The target was a MoaD/ThiS family protein from a Nitrososphaeria archaeon.

Target sequence: MVSRVLIVQLYGHLRRDASSQYLEIRLGEKKPLIAALNLLPESVRRQILDERGGIRPGFLILVNDVDARTVHGYEVEVSDSDRIVIVPMIHGGGN

Starting nanobody, numbered sequentially along the chain: QVQLQESGGGLEQPGGSLRLSCATSGVTFSLFLVGWYRQAPGKQRELVATFFADGRTKYADFVEGRFTISRDNAKNTVYLQMNGLRPEDTAVYYCHAVYLVPETEEALSYWGQGTQVTVSS

Predicted starting complex, target first:
Amino acid sequence: MVSRVLIVQLYGHLRRDASSQYLEIRLGEKKPLIAALNLLPESVRRQILDERGGIRPGFLILVNDVDARTVHGYEVEVSDSDRIVIVPMIHGGGN
Amino acid sequence: QVQLQESGGGLEQPGGSLRLSCATSGVTFSLFLVGWYRQAPGKQRELVATFFADGRTKYADFVEGRFTISRDNAKNTVYLQMNGLRPEDTAVYYCHAVYLVPETEEALSYWGQGTQVTVSS
Repeated sequence: MVSRVLIVQLYGHLRRDASSQYLEIRLGEKKPLIAALNLLPESVRRQILDERGGIRPGFLILVNDVDARTVHGYEVEVSDSDRIVIVPMIHGGGN
Repeated sequence: QVQLQESGGGLEQPGGSLRLSCATSGVTFSLFLVGWYRQAPGKQRELVATFFADGRTKYADFVEGRFTISRDNAKNTVYLQMNGLRPEDTAVYYCHAVYLVPETEEALSYWGQGTQVTVSS
């Protein structure tokens, strides 16, 4: 195992606010996705999480290429060596 | 106005085959990551296979070489060829398409309404 950190890859305005597309977080142990997101820098965290600690609408969050909301209802654990991708969504398209 | 339409589901015997299709006229699939997911009654939806915009493919471990995802750009359609069907493959199969807009780095995400696959003994 070459990588022992959680990778968080940010897109859109999240990338600009973090000043980096990649963030590396050492978890040490498995954690719920929400707990891992709370470890993000405040400038990014406050855009993704509301004041109650829930994930705001309007983001596509992939955990190891899987849509965490639709597949897990965000009920997923992450560990060092996992990858989270967070992308702001456009709410156009479907009726 | 984007709509993804799955088709090709049905009833099959163990060991049989089905070919699922996901088509749309609202977007160009060659620009999208397109995935097949399935959901059995009382279970969470799970990833089956992914066809990336650059042509790479990825499969869940439970596929065990039995399914093949492919894309026909001329027909704007993504397929899931399902061989060696088993009763545990019984589920509603959903198509999911994601496009990352290069200029803004924002995602478009669409789901189909699903097609039922039933494998009985």

All structures and binding effects described here were computed, and none was measured.

## Variant 1: F52R

F52, in the binder's CDR2, only grazed target D65. F52R was predicted to bind the target better than the starting design and became the working design.

R52 formed a salt bridge with D65, while binder K58 lost its own. Binder L33, L100 and W111 gained contacts with target D65, V87 and V71, respectively. The likely reason for the improvement was that arginine offered the carboxylate a charge and hydrogen-bond donors, which a phenyl ring could not.

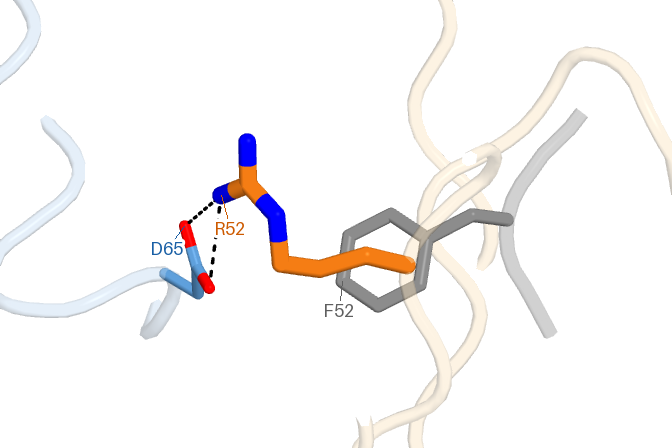
F52R beside target D65, with the old side chain in gray, the new one in orange and target residues in blue. Here and below, any dashes link polar atoms that lie close in one sampled model; the text goes by what most predictions agree on, which may be fewer bonds.

## Variant 2: L33H

L33, in CDR1, rested against target D65. L33H weakened predicted binding and was not kept.

H33 found no lasting partner on the target, and binder L47 and L100 lost their contacts with target V66 and V87. Despite the nearby aspartate, a more polar side chain seemed to suit this position less well than leucine.

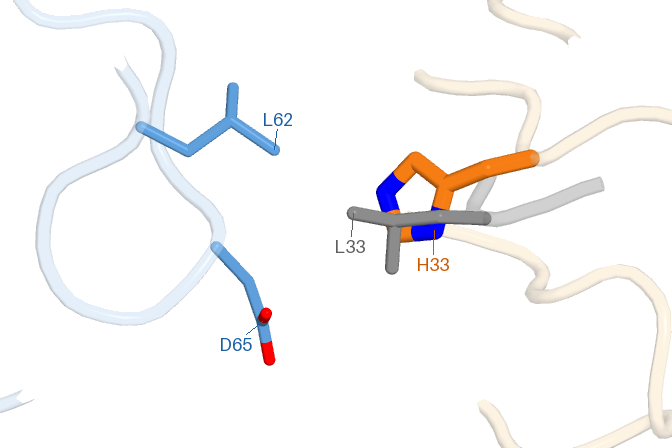
L33H with target L62 and D65.

## Variant 3: K58S+V98Y+A107N

Binder K58 brushed target N64. In CDR3, V98 lay against target L60, while A107 touched target L60 and V87 and made backbone-to-backbone hydrogen bonds with P88 and I90. With all three substitutions present, the binder's predicted hold loosened greatly, and the working design stood.

No reliable binding arrangement emerged. Larger, more polar side chains at 98 and 107 may have fitted poorly against the hydrophobic surface around L60, but the three effects could not be separated.

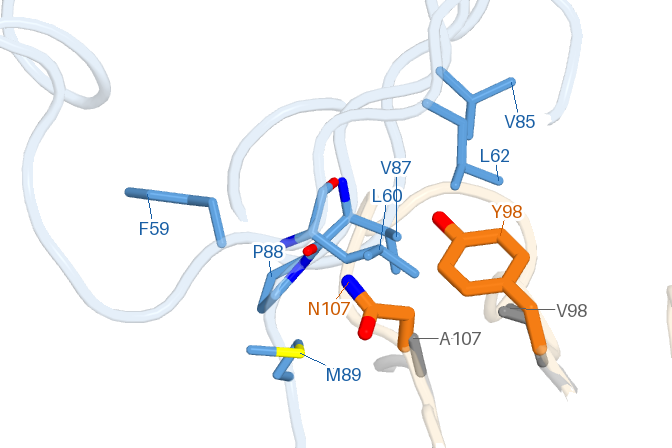
A107N and V98Y laid onto the earlier design's pose, with target F59, L60, L62, V85, V87, P88 and M89.

## Variant 4: R52F+V98A+A107V

Binder R52 held the salt bridge to target D65, V98 touched target L60, and A107 sat against L60 and V87 with its backbone bonded to P88 and I90. In the prediction, this variant looked like a large step backward, and it was dropped.

The binder could not be placed on the target with confidence. The variant removed a charge partner, shrank one hydrophobic side chain and enlarged another, and any of these could have contributed.

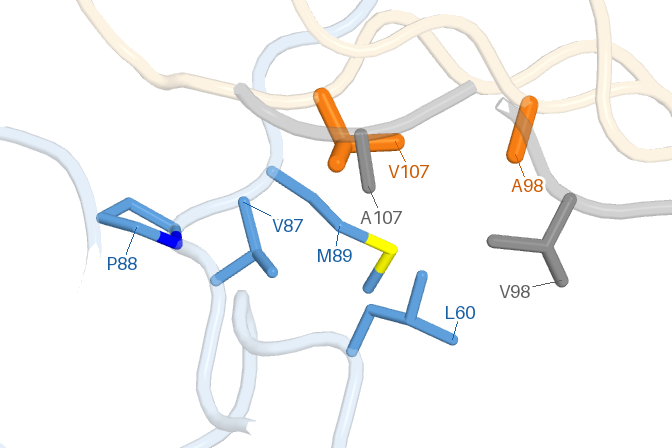
A107V and V98A with target L60, V87, P88 and M89.

## Variant 5: A107V

Binder A107, with its methyl group against target L60 and V87, was now changed alone. The result was a far looser predicted binder than the working design, so alanine stayed.

Again the modelled complex was unreliable, which showed that A107V was enough to cause a loss like that of variant 4. Backbone pairing with target P88 and I90 probably held this residue so close to the surface that even a small branched side chain had no room.

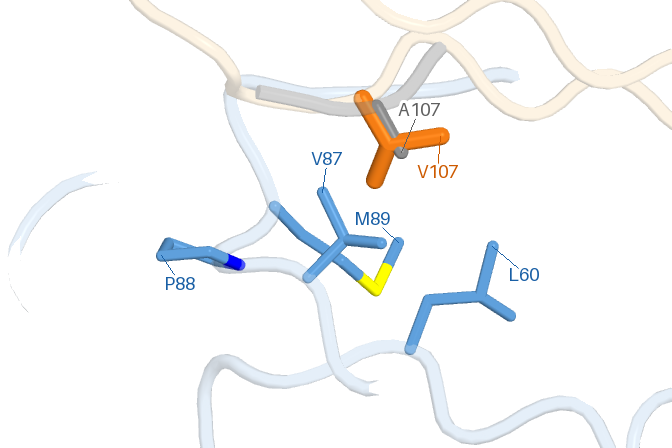
A107V with target L60, V87, P88 and M89.

## Variant 6: L33F

Binder L33 still lay against target D65. Placed in the working design, L33F appeared favorable to predicted binding and was carried forward.

F33 itself only skimmed D65. However, neighboring F32 gained contacts with target Y11 and V85, and binder H96 met target D67, although L100 lost V87. The benefit may therefore have been indirect, with the ring helping to seat CDR1.

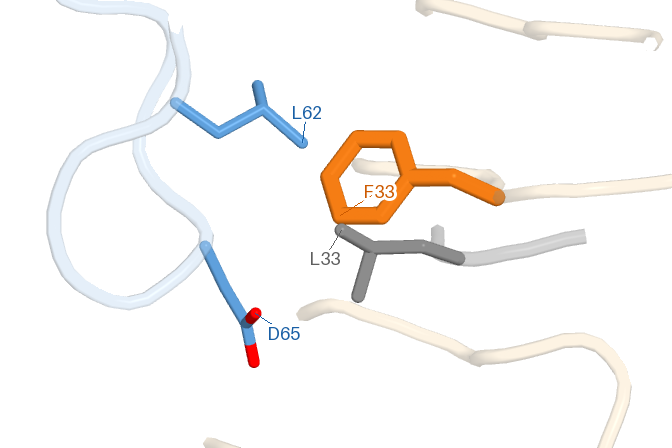
L33F with target L62 and D65.

## Variant 7: L100G

L100, in CDR3, leaned on target Y11. The L100G variant was a worse predicted binder than the working design and was set aside.

G100 kept no stable contact, though binder V101 reached target I90. Removing the side chain took away nonpolar cover from the tyrosine ring and probably made the loop more flexible.

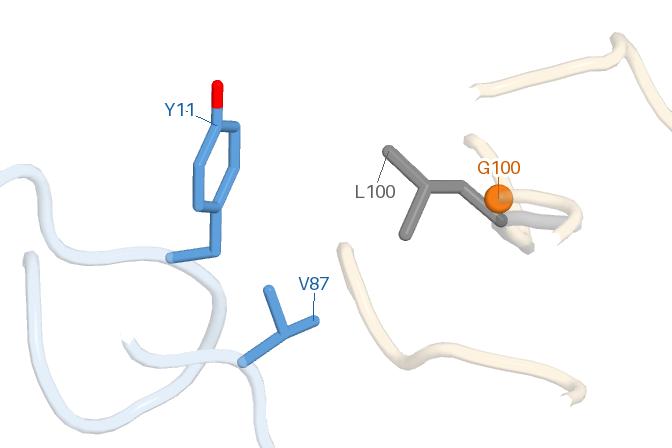
L100G with target Y11 and V87.

## Variant 8: F33N

Binder F33 made only glancing contact with target D65. F33N sharply weakened predicted binding, and phenylalanine was retained.

N33 did not engage the target. Binder F32 lost target Y11 and V85, and K58 lost a hydrogen bond to the backbone of target N64. New contacts from binder R45 to target V71 and from E105 to the target G12 backbone did not compensate. Together with L33H, this suggested that position 33 needed hydrophobic bulk, perhaps to support its neighbors.

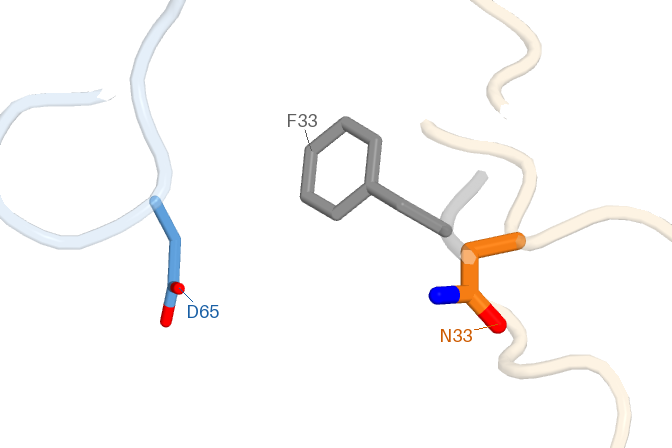
F33N with target D65.

## Variant 9: K58R+L100R+Y110F

Binder K58 donated a hydrogen bond to the backbone of target N64, L100 touched target Y11, and Y110 in CDR3 brushed target G93. With these substitutions in place, the modelled hold on the target loosened, and none was kept.

R58 preserved the hydrogen bond and also lay against N64, R100 still touched Y11, and F110 had no persistent contact. So little changed that the contacts did not explain the loss.

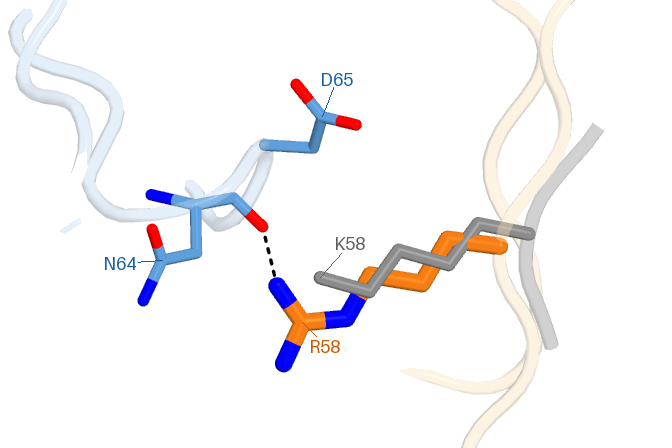
K58R with target N64 and D65.

## Variant 10: R52Y+Y99F

Binder R52 formed a salt bridge with target D65 but also sat near the like charge of target R83. Y99, in CDR3, had no regular partner on the target. This pair looked like an improvement in predicted binding and became the working design.

Y52 hydrogen-bonded to D65 and rested against it, while F99 stayed out of contact. Binder K58 traded its bond to target N64 for a salt bridge with D65, and F32 lost target V85. Tyrosine plausibly satisfied the aspartate without repelling R83, though a contribution from Y99F could not be excluded.

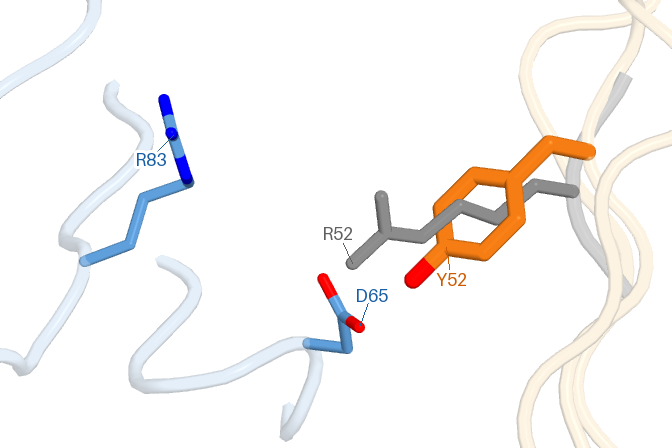
R52Y with target D65 and R83.

## Variant 11: F32M+K58I

F32, in CDR1, lay against target Y11, and binder K58 was paired with target D65. The resulting variant was predicted to bind more loosely than the working design and was discarded.

The binder shifted on the target, bringing M32 to target L60 and I58 to V71. Binder F33 moved from target L62 to L60 and D67, and framework Y37 lost both target V71 and its hydrogen bond to the D67 backbone. Losing either the ring or the salt bridge could have unsettled the pose.

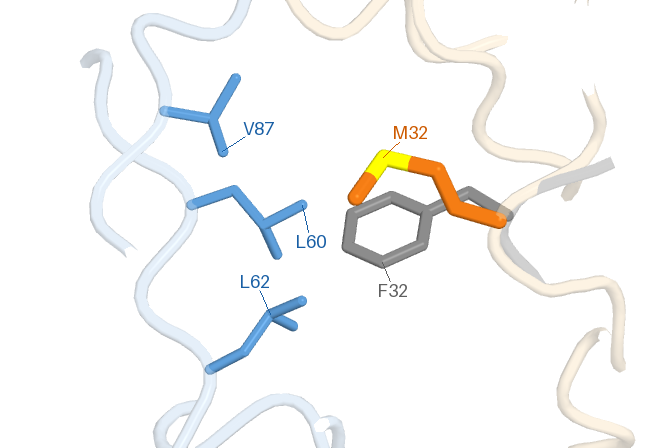
F32M, with the old binder laid onto the new pose, beside target L60, L62 and V87.

## Variant 12: V98L+S109G+Y110R

In CDR3, V98 touched target L60, S109 paired its backbone with that of target H91, and Y110 rested on H91. In the working design, this combination appeared strongly unfavorable to predicted binding, so it was not adopted.

L98 still touched L60, but G109 only skimmed target M89 and G93 to N95, and R110 bonded to the G93 backbone. Binder L108 lost target I90 and H91, and Y37 lost its bond to target D67. CDR3 seemed to have slipped along the target's tail, although no single substitution could be blamed.

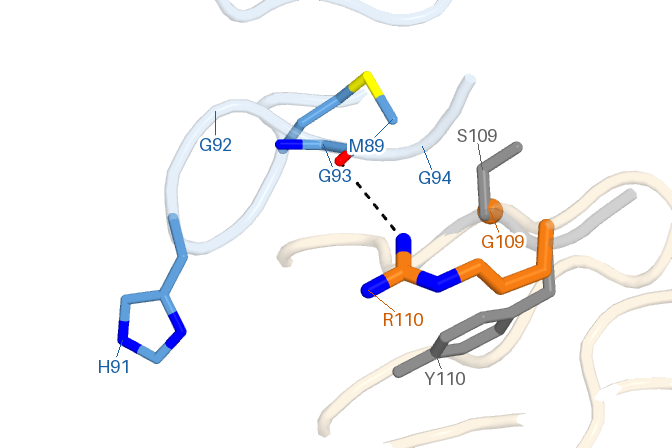
S109G and Y110R with target M89, H91, G92, G93 and G94.

## Variant 13: F32I

Binder F32, in contact with target Y11, was replaced on its own. The F32I variant was a much worse predicted binder, and the working design was unchanged.

As in variant 11, the pose shifted and residue 32 moved to target L60. Binder F33 again left target L62, and Y37 again lost target V71 and the D67 backbone. Hydrophobicity alone was evidently insufficient, and the flat aromatic ring probably helped fix the binder's orientation against Y11.

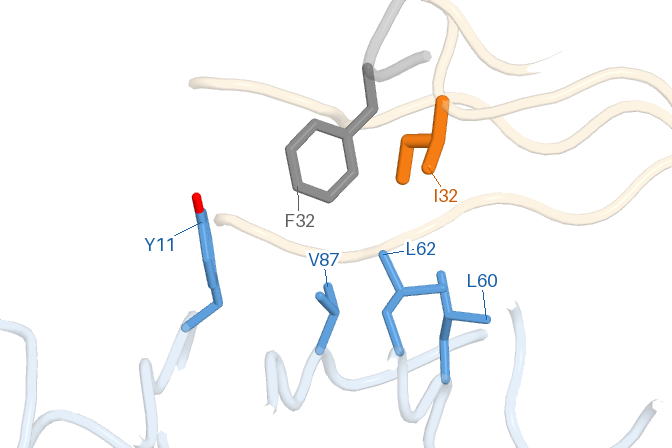
F32I with target Y11, L60, L62 and V87.

## Variant 14: A107W

Binder A107 now touched target V87 and M89, with backbone hydrogen bonds to P88, I90 and H91. A107W greatly weakened predicted binding and was rejected.

No dependable pose was found. As with valine, the likely cause was crowding: an indole ring would have forced the paired backbones apart.

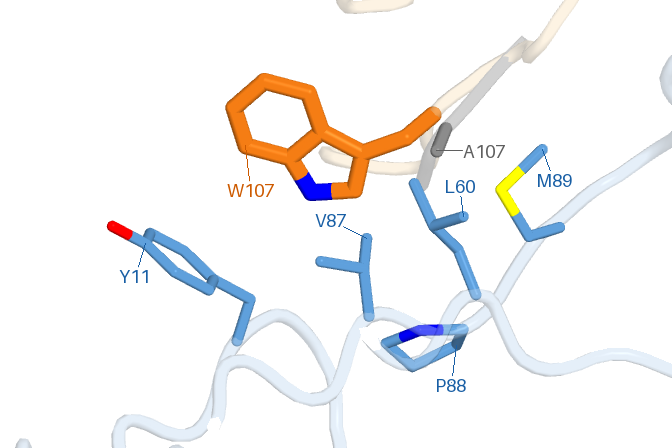
A107W with target Y11, L60, V87, P88 and M89.

## Variant 15: F29G+L31F+F33L

In CDR1, F29 and L31 made no sustained contact with the target, while F33 lay against target L62. With all three substitutions, the predicted hold tightened, and this became the working design.

G29 and F31 remained out of contact, and L33 only grazed L62. Binder F32 regained target V85, and Y37 gained target V66 and a hydrogen bond to the D65 backbone. Binder K58 lost its salt bridge, and L108 and S109 lost target H91. A reshaped CDR1 may have seated the binder better. Since leucine had earlier fared worse than phenylalanine at 33, the gain could not simply be credited to F33L.

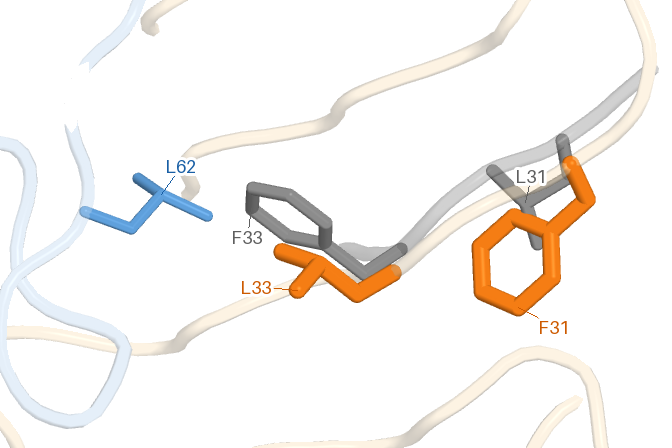
F33L and L31F with target L62.

## Variant 16: F32L+V98K+S109M

Binder F32 touched target Y11 and V85, V98 touched target L60, and S109 brushed L60, D67 and M89. Computationally, this variant looked like a major step backward, and it went no further.

The complex could not be modelled convincingly. Losing the ring at 32 and placing a charge against L60 were both plausible causes, but neither was separated from S109M.

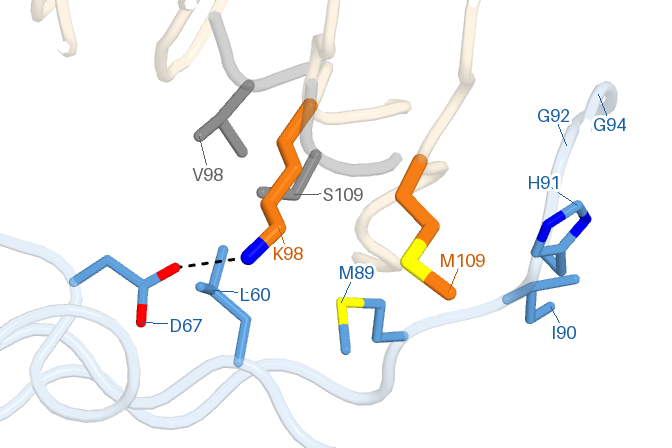
S109M and V98K with target L60, D67, M89, I90, H91, G92 and G94.

## Variant 17: F32L+E106F

Binder F32 lay against target Y11 and V85, and E106 in CDR3 against target P88 and I90. This variant was predicted to be a far looser binder than the working design and was not kept.

F106 preserved its contacts and added target H13, but L32 no longer engaged the target. Binder T50 and W111 lost hydrogen bonds to target D65 and D67, respectively. The earlier F32I result made the missing ring the likelier cause, though E106F was never tried alone.

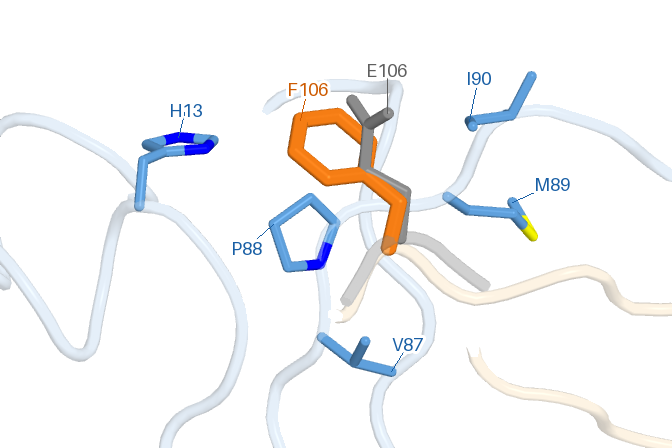
E106F with target H13, V87, P88, M89 and I90.

## The overall best design

Variant 15 was the best design and was predicted to bind far better than the start, with a confidently modelled interface. It carried F29G+L31F+F52Y+Y99F, position 33 having returned to leucine.

Final sequence: QVQLQESGGGLEQPGGSLRLSCATSGVTGSFFLVGWYRQAPGKQRELVATFYADGRTKYADFVEGRFTISRDNAKNTVYLQMNGLRPEDTAVYYCHAVFLVPETEEALSYWGQGTQVTVSS

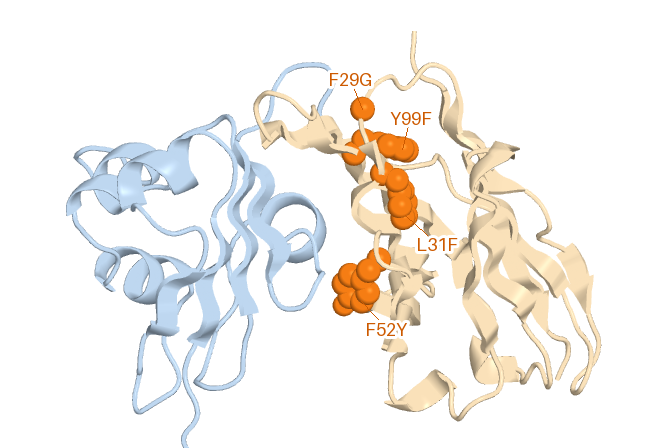
The whole final complex, with the target in pale blue, the binder in pale orange and side chains that differ from the start as orange spheres.

## What the predictions favored

The predictions favored a binder that covered the target's hydrophobic surface and paired backbones with target P88 and I90. That called for alanine at binder position 107, flanked by E106 and L108 against target I90. Phenylalanine was preferred at 32, against target Y11 and V85, with leucine at 100 also covering Y11. Valine at 98 met target L60, although it was never changed alone. Position 33 did best with leucine or phenylalanine.

Around target D65, the predictions favored hydrogen-bond donors: binder T50 and Y52 in the best design, with arginine at 52 also outperforming phenylalanine. Framework Y37, L47 and W111 covered the target stretch from D65 to V71, and binder E105 formed a salt bridge with target R15. These supporting residues were never varied, so their importance was inferred only from contacts.

The changes to avoid, on these predictions, were larger side chains at 107, nonaromatic ones at 32, polar ones at 33 and glycine at 100.